Biochemist: The target is a LytR/AlgR family response regulator transcription factor from Arcicella, possibly just one domain: MKNQKDSEREIVNVGVDKIEVSDIVMLQATINYTIIYMNNGKQYLSAKTIKSYETLCKKESFLRIHRSYIINSEYLTDYSFVNSYVILSNTMKASISRRCRNQFKMYYVQRKKRMATQK

The starting nanobody, numbered sequentially, is: QVQLVESGGGLVQTGDSLRLSCAASGRLDGVLFLGWFRQAPGKERELVAAINVRTGEPYYADFAKGRFTISRDNAKNMLYLRMSSLKPEDTAVYYCAAIETIPRGPSIVPLEYWGQGTQVTVSS

A model of the two together, with the target as the first chain:
């Protein structure tokens, strides 16, 4: 029986709130703030820029796909190759920037292969 | 469309308190956050505090914690910022804001509505 990894409970502070990184679906930024979308449908508003949250992308599951979007691929439900966007479990869509398109396509193919071999 | 009108700014001394008010009107159905931003000369506009419209939960920037209180009167569509223990560093134009999201192409994007701003000046 293989050991399951210890829970990777990482916390991000948003004001007085402590949120679990694994519960984040997407971050959406402007120059002045970031909106954080949670798996329970709640949103947080943060004064920090998306650059401040780029350290999340050290985790394999978090991807910067656009100057305005970081997504958690654990909540990725679909991908439109033709129109270059992702669909997340909260039904939100996020565009993939032109610069990120080829890299994301390769990631998505590898993700599908990984998921198929884990039966 | 959302309209926002701020009032309550002025000249005060270090240590004083001041309450800003914002009257919100128009189509508010889709607004996610109501909040206050500020902009000092030569600086970027920065978030001070916001309320999640659905839950009523506030967010405060670090500099505002413990000194500022955001509140909302839903019946009157009024947003307030009570500022206490004011410092010269708080000198800025304060803007009321509403934030919603709208579709743009395949994505959603923020759509922001701003008031005209109200000047707060804190002398030493």
């Amino acid at each position: 029986m293989k050991n399951q990894k210890d829970s990777e409970r990482e916390i991000v502070n948003v004001g007085v709130d402590k949120i679990e990184v694994s519960d984040i679906v997407m971050l959406q930024a402007t120059i002045n703030y970031t909106i954080i979308y949670m798996n329970n449908g709640k949103q947080y508003l943060s004064a920090k820029t998306i650059k401040s949250y780029e350290t999340l992308c050290k985790k394999e599951s978090f991807l910067r796909i656009h100057r305005s979007y970081i997504i958690n691929s654990e909540y990725l439900t679909d991908y439109s190759f033709v129109n270059s966007y992702v669909i997340l479990s909260n039904t939100m869509k996020a565009s993939i920037s032109r610069r990120c398109r080829n890299q994301f396509k390769m990631y998505y193919v590898q993700r599908k292969k990984r998921m198929a071999t884990q039966k | 469309q959302v309209q926002l009108v701020e009032s309550g700014g002025g000249l005060v001394q270090t240590g004083d308190s001041l309450r800003l008010s914002c009257a919100a009107s128009g189509r508010l159905d889709g607004v996610l956050f109501l909040g206050w931003f500020r902009q000092a000369p030569g600086k970027e506009r920065e978030l001070v505090a916001a309320i999640n419209v659905r839950t009523g939960e506030p967010y405060y920037a670090d500099f505002a914690k413990g000194r500022f209180t955001i509140s909302r009167d839903n019946a009157k569509n009024m947003l307030y910022l009570r500022m206490s223990s004011l410092k010269p560093e708080d000198t800025a134009v304060y803007y009321c804001a509403a934030i919603e999201t709208i579709p743009r192409g395949p994505s959603i994007v923020p759509l922001e509505y701003w008031g005209q701003g109200t000047q707060v000046t804190v002398s030493s």

Structural biologist: All structures and outcomes here are computed, with designs judged by a predicted interface score rather than an assay.

Biochemist: What do the binder swaps Ile99Leu and Val109Lys do?

Structural biologist: They rank far worse than the start. In CDR3, Ile99 originally packs against target Tyr33 and Leu45, while Val109 grazes target Gln28 and Tyr69. The variant has no reliable placement, so neither swap can be singled out.

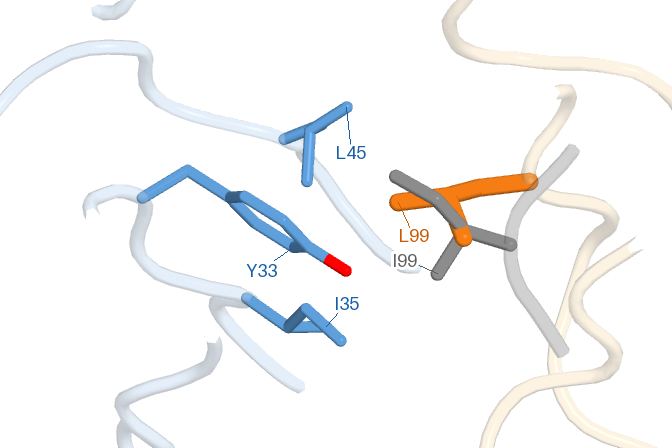
Ile99Leu beside target Tyr33, Ile35 and Leu45, with the old side chain gray, the new orange and target residues blue. The close-ups each come from a single predicted structure, whose polar contacts are dashed; some don't hold up in repeat predictions, and the text doesn't count them.

Biochemist: And Asn52Ser with Glu112Phe?

Structural biologist: That is predicted to be severely damaging. Asn52 in CDR2 normally hydrogen-bonds to the target's Gln43 backbone, and Glu112 in CDR3 to its Tyr33. Phenylalanine cannot make that bond, though the variant's binding mode is too uncertain to inspect.

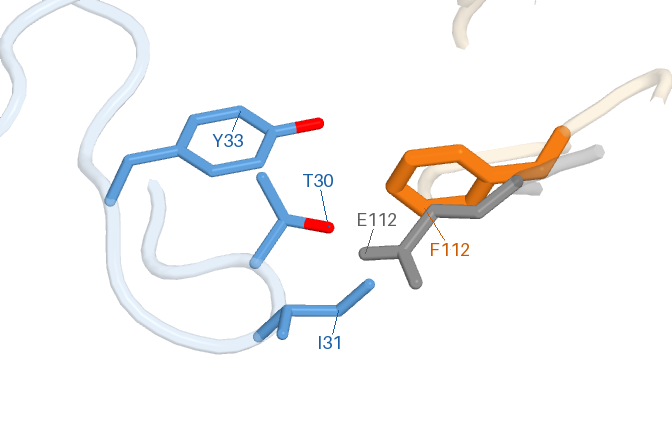
Glu112Phe near target Thr30, Ile31 and Tyr33.

Biochemist: How about Glu57Ser and Pro110Ile?

Structural biologist: The pair ranks better and becomes the running best. Serine gives up a salt bridge to target Lys42 but removes a negative charge beside target Asp17. Proline touches target Gln28 and Thr30, whereas isoleucine reaches Gln28, Tyr33 and Ile35. Less repulsion or better hydrophobic packing could outweigh two hydrogen bonds lost elsewhere in CDR3.

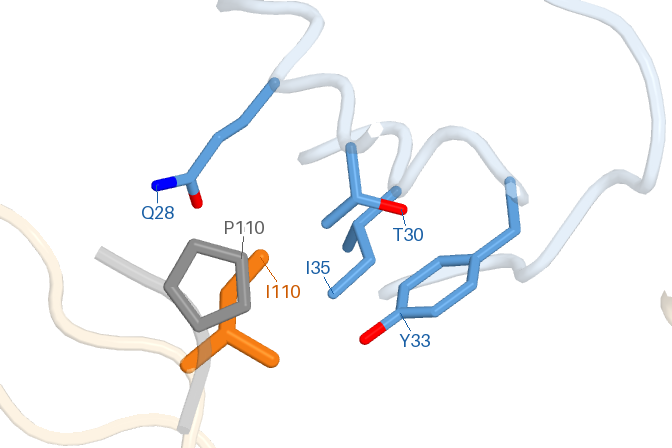
Pro110Ile among target Gln28, Thr30, Tyr33 and Ile35.

Biochemist: What follows from Tyr59Lys and Gly105Pro?

Structural biologist: They are far inferior by the score. Tyr59 in CDR2 lies across target Val14, Gly15, Ser46 and Ala47, hydrogen-bonding to the latter two. Lysine keeps only Val14 and adds a salt bridge to target Asp17, perhaps a poor trade. Pro105 leans on target Lys93, which glycine merely brushes, and may also constrain CDR3.

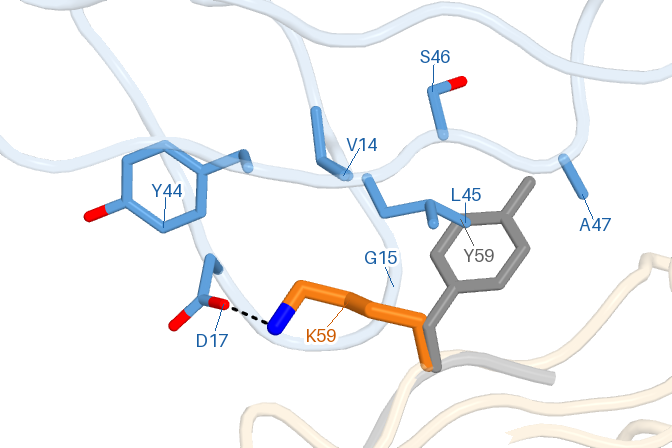
Tyr59Lys near target Val14, Asp17, Ser46 and Ala47.

Biochemist: And Pro106Thr with Ile108Thr?

Structural biologist: These CDR3 swaps are computed to be favorable, giving a new running best. Thr106 keeps proline's contact with target Tyr85 and adds hydrogen bonds to target Ser95. Thr108 loses some of isoleucine's packing but bonds to target Tyr69 and the Lys93 backbone. This strand edge seems to suit polar partners.

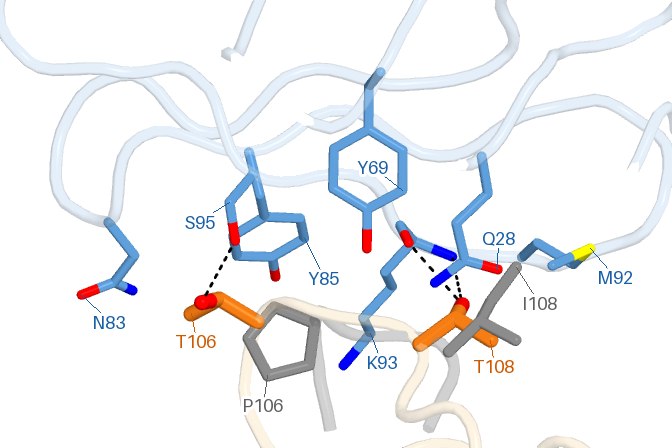
Pro106Thr and Ile108Thr with target Tyr69, Tyr85, Lys93 and Ser95.

Biochemist: What about Ile99Leu with Ser107Val?

Structural biologist: This round ranks worse. Leucine preserves the packing against target Tyr33 and Leu45, while valine loses serine's hydrogen bond to target Tyr69. That loss is the visible suspect, although leucine's different shape could matter too.

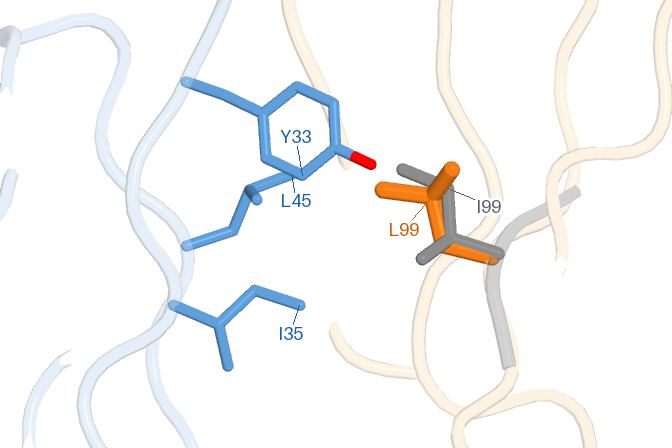
Ile99Leu beside target Tyr33, Ile35 and Leu45.

Biochemist: How do Phe33His and Tyr59His fare?

Structural biologist: They are computed to be unfavorable. The binder's Phe33, in CDR1, sits against target Ile35, Gln43, Tyr44 and Leu45. Histidine bonds to Gln43 but loses Ile35. His59 gains a bond to the target's Gly15 backbone but loses its Leu45 contact. The added polarity may not repay the lost hydrophobic packing.

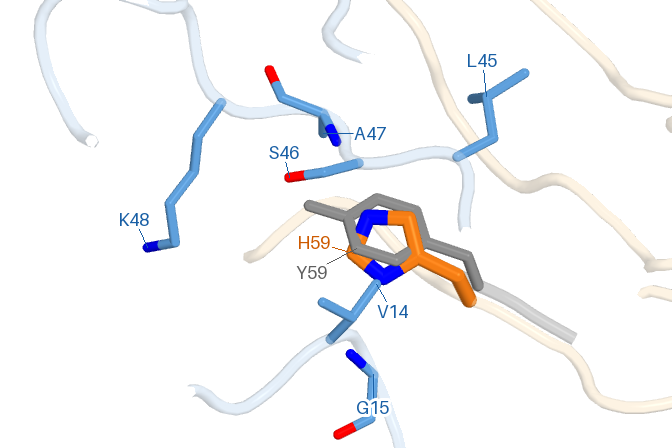
Tyr59His near target Val14, Gly15, Leu45 and Ala47.

Biochemist: And Phe33Val with Ser57Gly?

Structural biologist: They rank much worse. Valine reaches only Leu45 of the ring's target partners, and glycine loses the hydrogen bond that Ser57 makes to target Asp17 in the running best. Either loss could contribute.

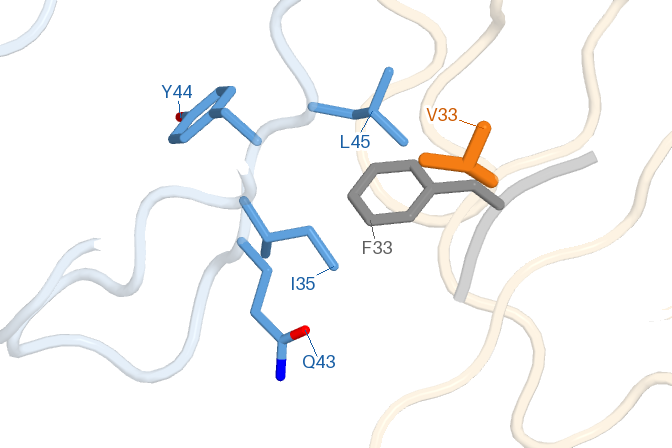
Phe33Val facing target Ile35, Gln43, Tyr44 and Leu45.

Biochemist: What happens with Leu32Ile and Asn52Ser?

Structural biologist: They are predicted to be tolerated, ranking about level, so the running best stays. Both loosen their hold on target Gln43, while binder Arg54 gains a bond to the target's Gly41 backbone. Asn52 looks dispensable here, hinting that Glu112Phe is the earlier problem, though the backgrounds differ.

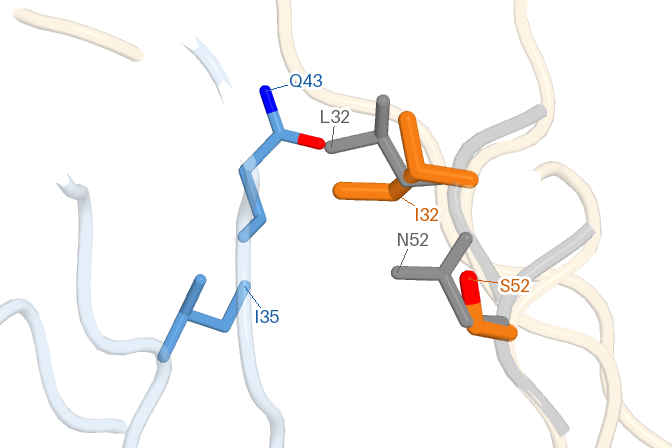
Leu32Ile and Asn52Ser near target Ile35 and Gln43.

Biochemist: And Leu32Arg with Arg54Lys?

Structural biologist: The pair is greatly inferior by the score, and no dependable complex emerges. Leu32 normally rests on target Gln43, and Arg54 only skims target Lys42. Such modest contacts don't explain the drop.

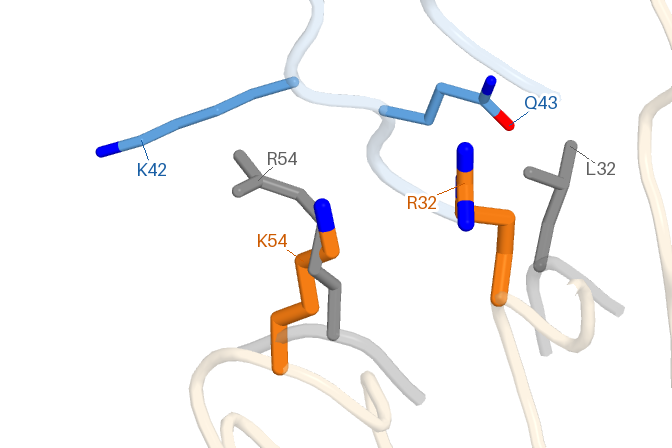
Leu32Arg and Arg54Lys near target Lys42 and Gln43.

Biochemist: What about Leu32Gln and Ile99Thr?

Structural biologist: They are predicted to be highly damaging, leaving the placement uncertain. Both put polar groups where hydrocarbon side chains meet the target, at Gln43 and at Tyr33 and Leu45 respectively, which may weaken packing.

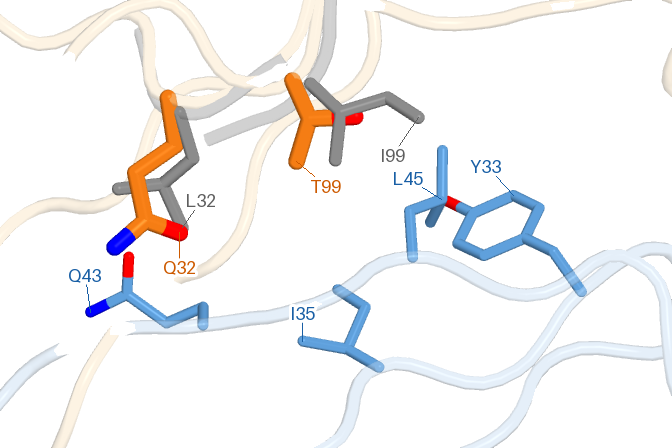
Leu32Gln and Ile99Thr laid onto the earlier design's pose, near target Tyr33, Gln43 and Leu45.

Biochemist: How do Thr106Gln and Ile110Asp compare?

Structural biologist: They rank far worse, without a trustworthy binding mode. Glutamine may be too long to reproduce threonine's bonding to target Ser95, and aspartate brings a charge to where isoleucine meets target Tyr33 and Ile35.

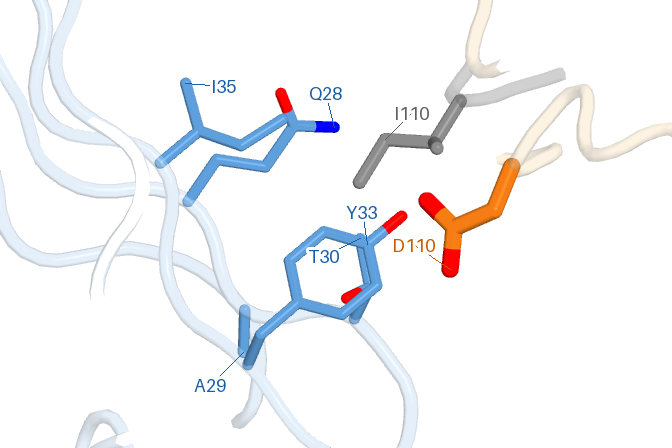
Ile110Asp among target Gln28, Thr30, Tyr33 and Ile35.

Biochemist: And Ile99Thr with Ile110Val?

Structural biologist: That is computed to be strongly unfavorable. Thr99 hydrogen-bonds to target Tyr33 instead of packing against it and Leu45. Val110 keeps target Gln28 and Ile35 and adds Thr30, but also loses Tyr33. The target's ring may need nonpolar cover.

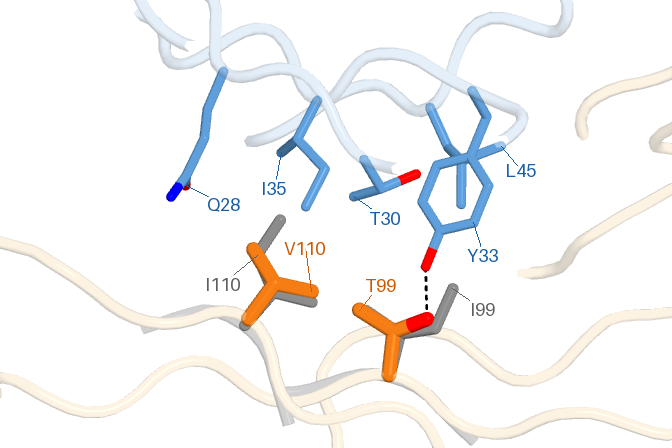
Ile99Thr and Ile110Val around target Tyr33, Ile35 and Leu45.

Biochemist: What do Phe33Asn and Glu112Gln do?

Structural biologist: They are much inferior by the score, with no convincing pose. Asparagine removes the ring that covers target Ile35 and Leu45. Glutamine could still hydrogen-bond to target Tyr33 but lacks glutamate's charge. Their effects can't be separated.

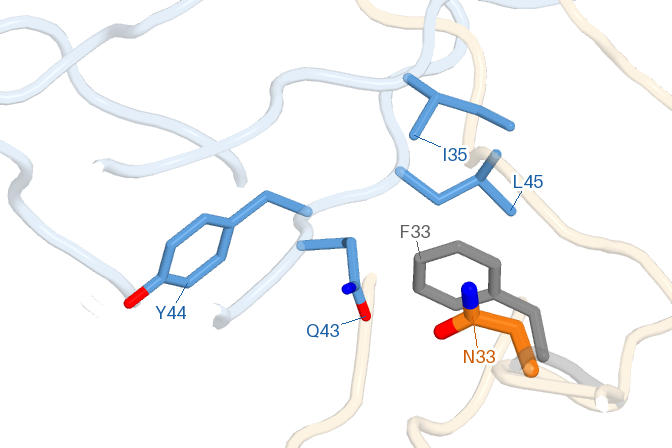
Phe33Asn laid onto the earlier design's pose, near target Ile35, Gln43, Tyr44 and Leu45.

Biochemist: And Phe33Tyr with Ile99Val?

Structural biologist: They rank far worse. The binder adopts a different pose, in which neither residue keeps steady contact with the target. Both normally meet target Leu45, so that patch may be sensitive even to an added hydroxyl or a missing carbon.

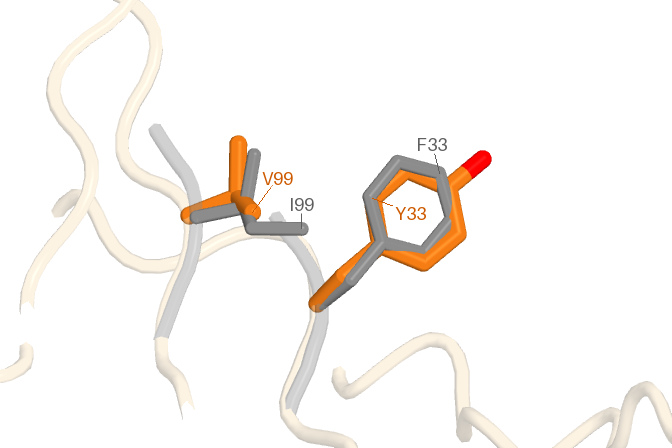
Phe33Tyr and Ile99Val, with the old binder laid onto the new pose and no target residue close enough to draw.

Biochemist: What about Ala50Ile and Tyr59Ala?

Structural biologist: They are predicted to be very damaging. Ile50 packs against target Leu45, which Ala50 hardly reaches, but Ala59 abandons tyrosine's broad contact and its bond to the target's Ala47 backbone. Framework Arg45 also loses its backbone bond to target Asn32. The new packing apparently cannot compensate.

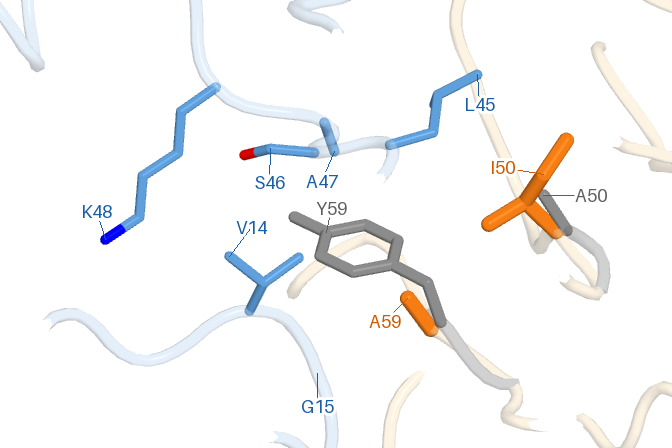
Ala50Ile and Tyr59Ala near target Val14, Gly15, Leu45 and Ala47.

Biochemist: And Arg104Gly with Gly105Arg?

Structural biologist: They are predicted to be advantageous and become the running best. Arg104 has no persistent target contact, whereas Gly104 bonds through its backbone to target Lys93, as position 105 does before and after. Binder Thr108 trades target Met92 for Met26, Gln28 and Tyr37, and Ser107 loses its bond to target Tyr69. Moving the flexible glycine may let CDR3 settle better.

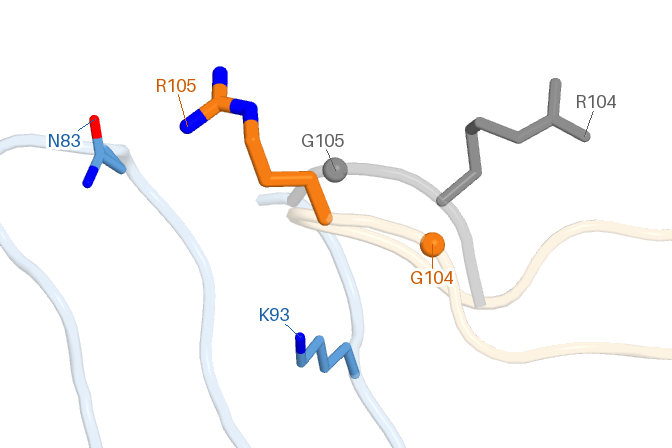
Arg104Gly and Gly105Arg near target Asn83 and Lys93.

Biochemist: Which design is best overall?

Structural biologist: The one carrying Glu57Ser, Arg104Gly, Gly105Arg, Pro106Thr, Ile108Thr and Pro110Ile ranks far better than the start, with a confidently predicted interface: QVQLVESGGGLVQTGDSLRLSCAASGRLDGVLFLGWFRQAPGKERELVAAINVRTGSPYYADFAKGRFTISRDNAKNMLYLRMSSLKPEDTAVYYCAAIETIPGRTSTVILEYWGQGTQVTVSS

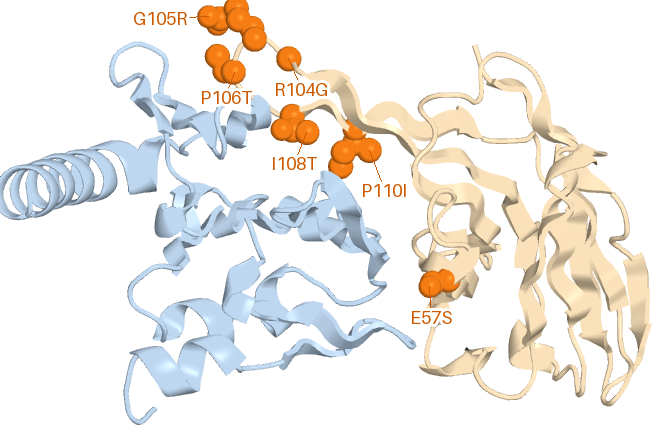
The final complex, with the target pale blue, the binder pale orange and side chains differing from the start as orange spheres.

Biochemist: So what does this target want from a binder?

Structural biologist: The predictions favor hydrophobic cover for target Tyr33, Ile35 and Leu45, supplied by binder Phe33, Ile99 and Ile110, with framework Phe37 and Leu47 alongside. They favor Tyr59 spanning target Val14, Gly15, Ser46 and Ala47, Glu112 bonding to target Tyr33, and a small, neutral Ser57 beside target Asp17. In CDR3, they favor Gly104 with Arg105, and threonines at 106 and 108, together hydrogen-bonding to target Gln28, Tyr69, Lys93 and Ser95.

Since every swap comes in a pair, these individual preferences are inferences. With that caution, the predictions argue against shrinking or adding polarity to binder positions 33, 99 and 110, replacing Tyr59 or Glu112, and putting polar side chains at 32.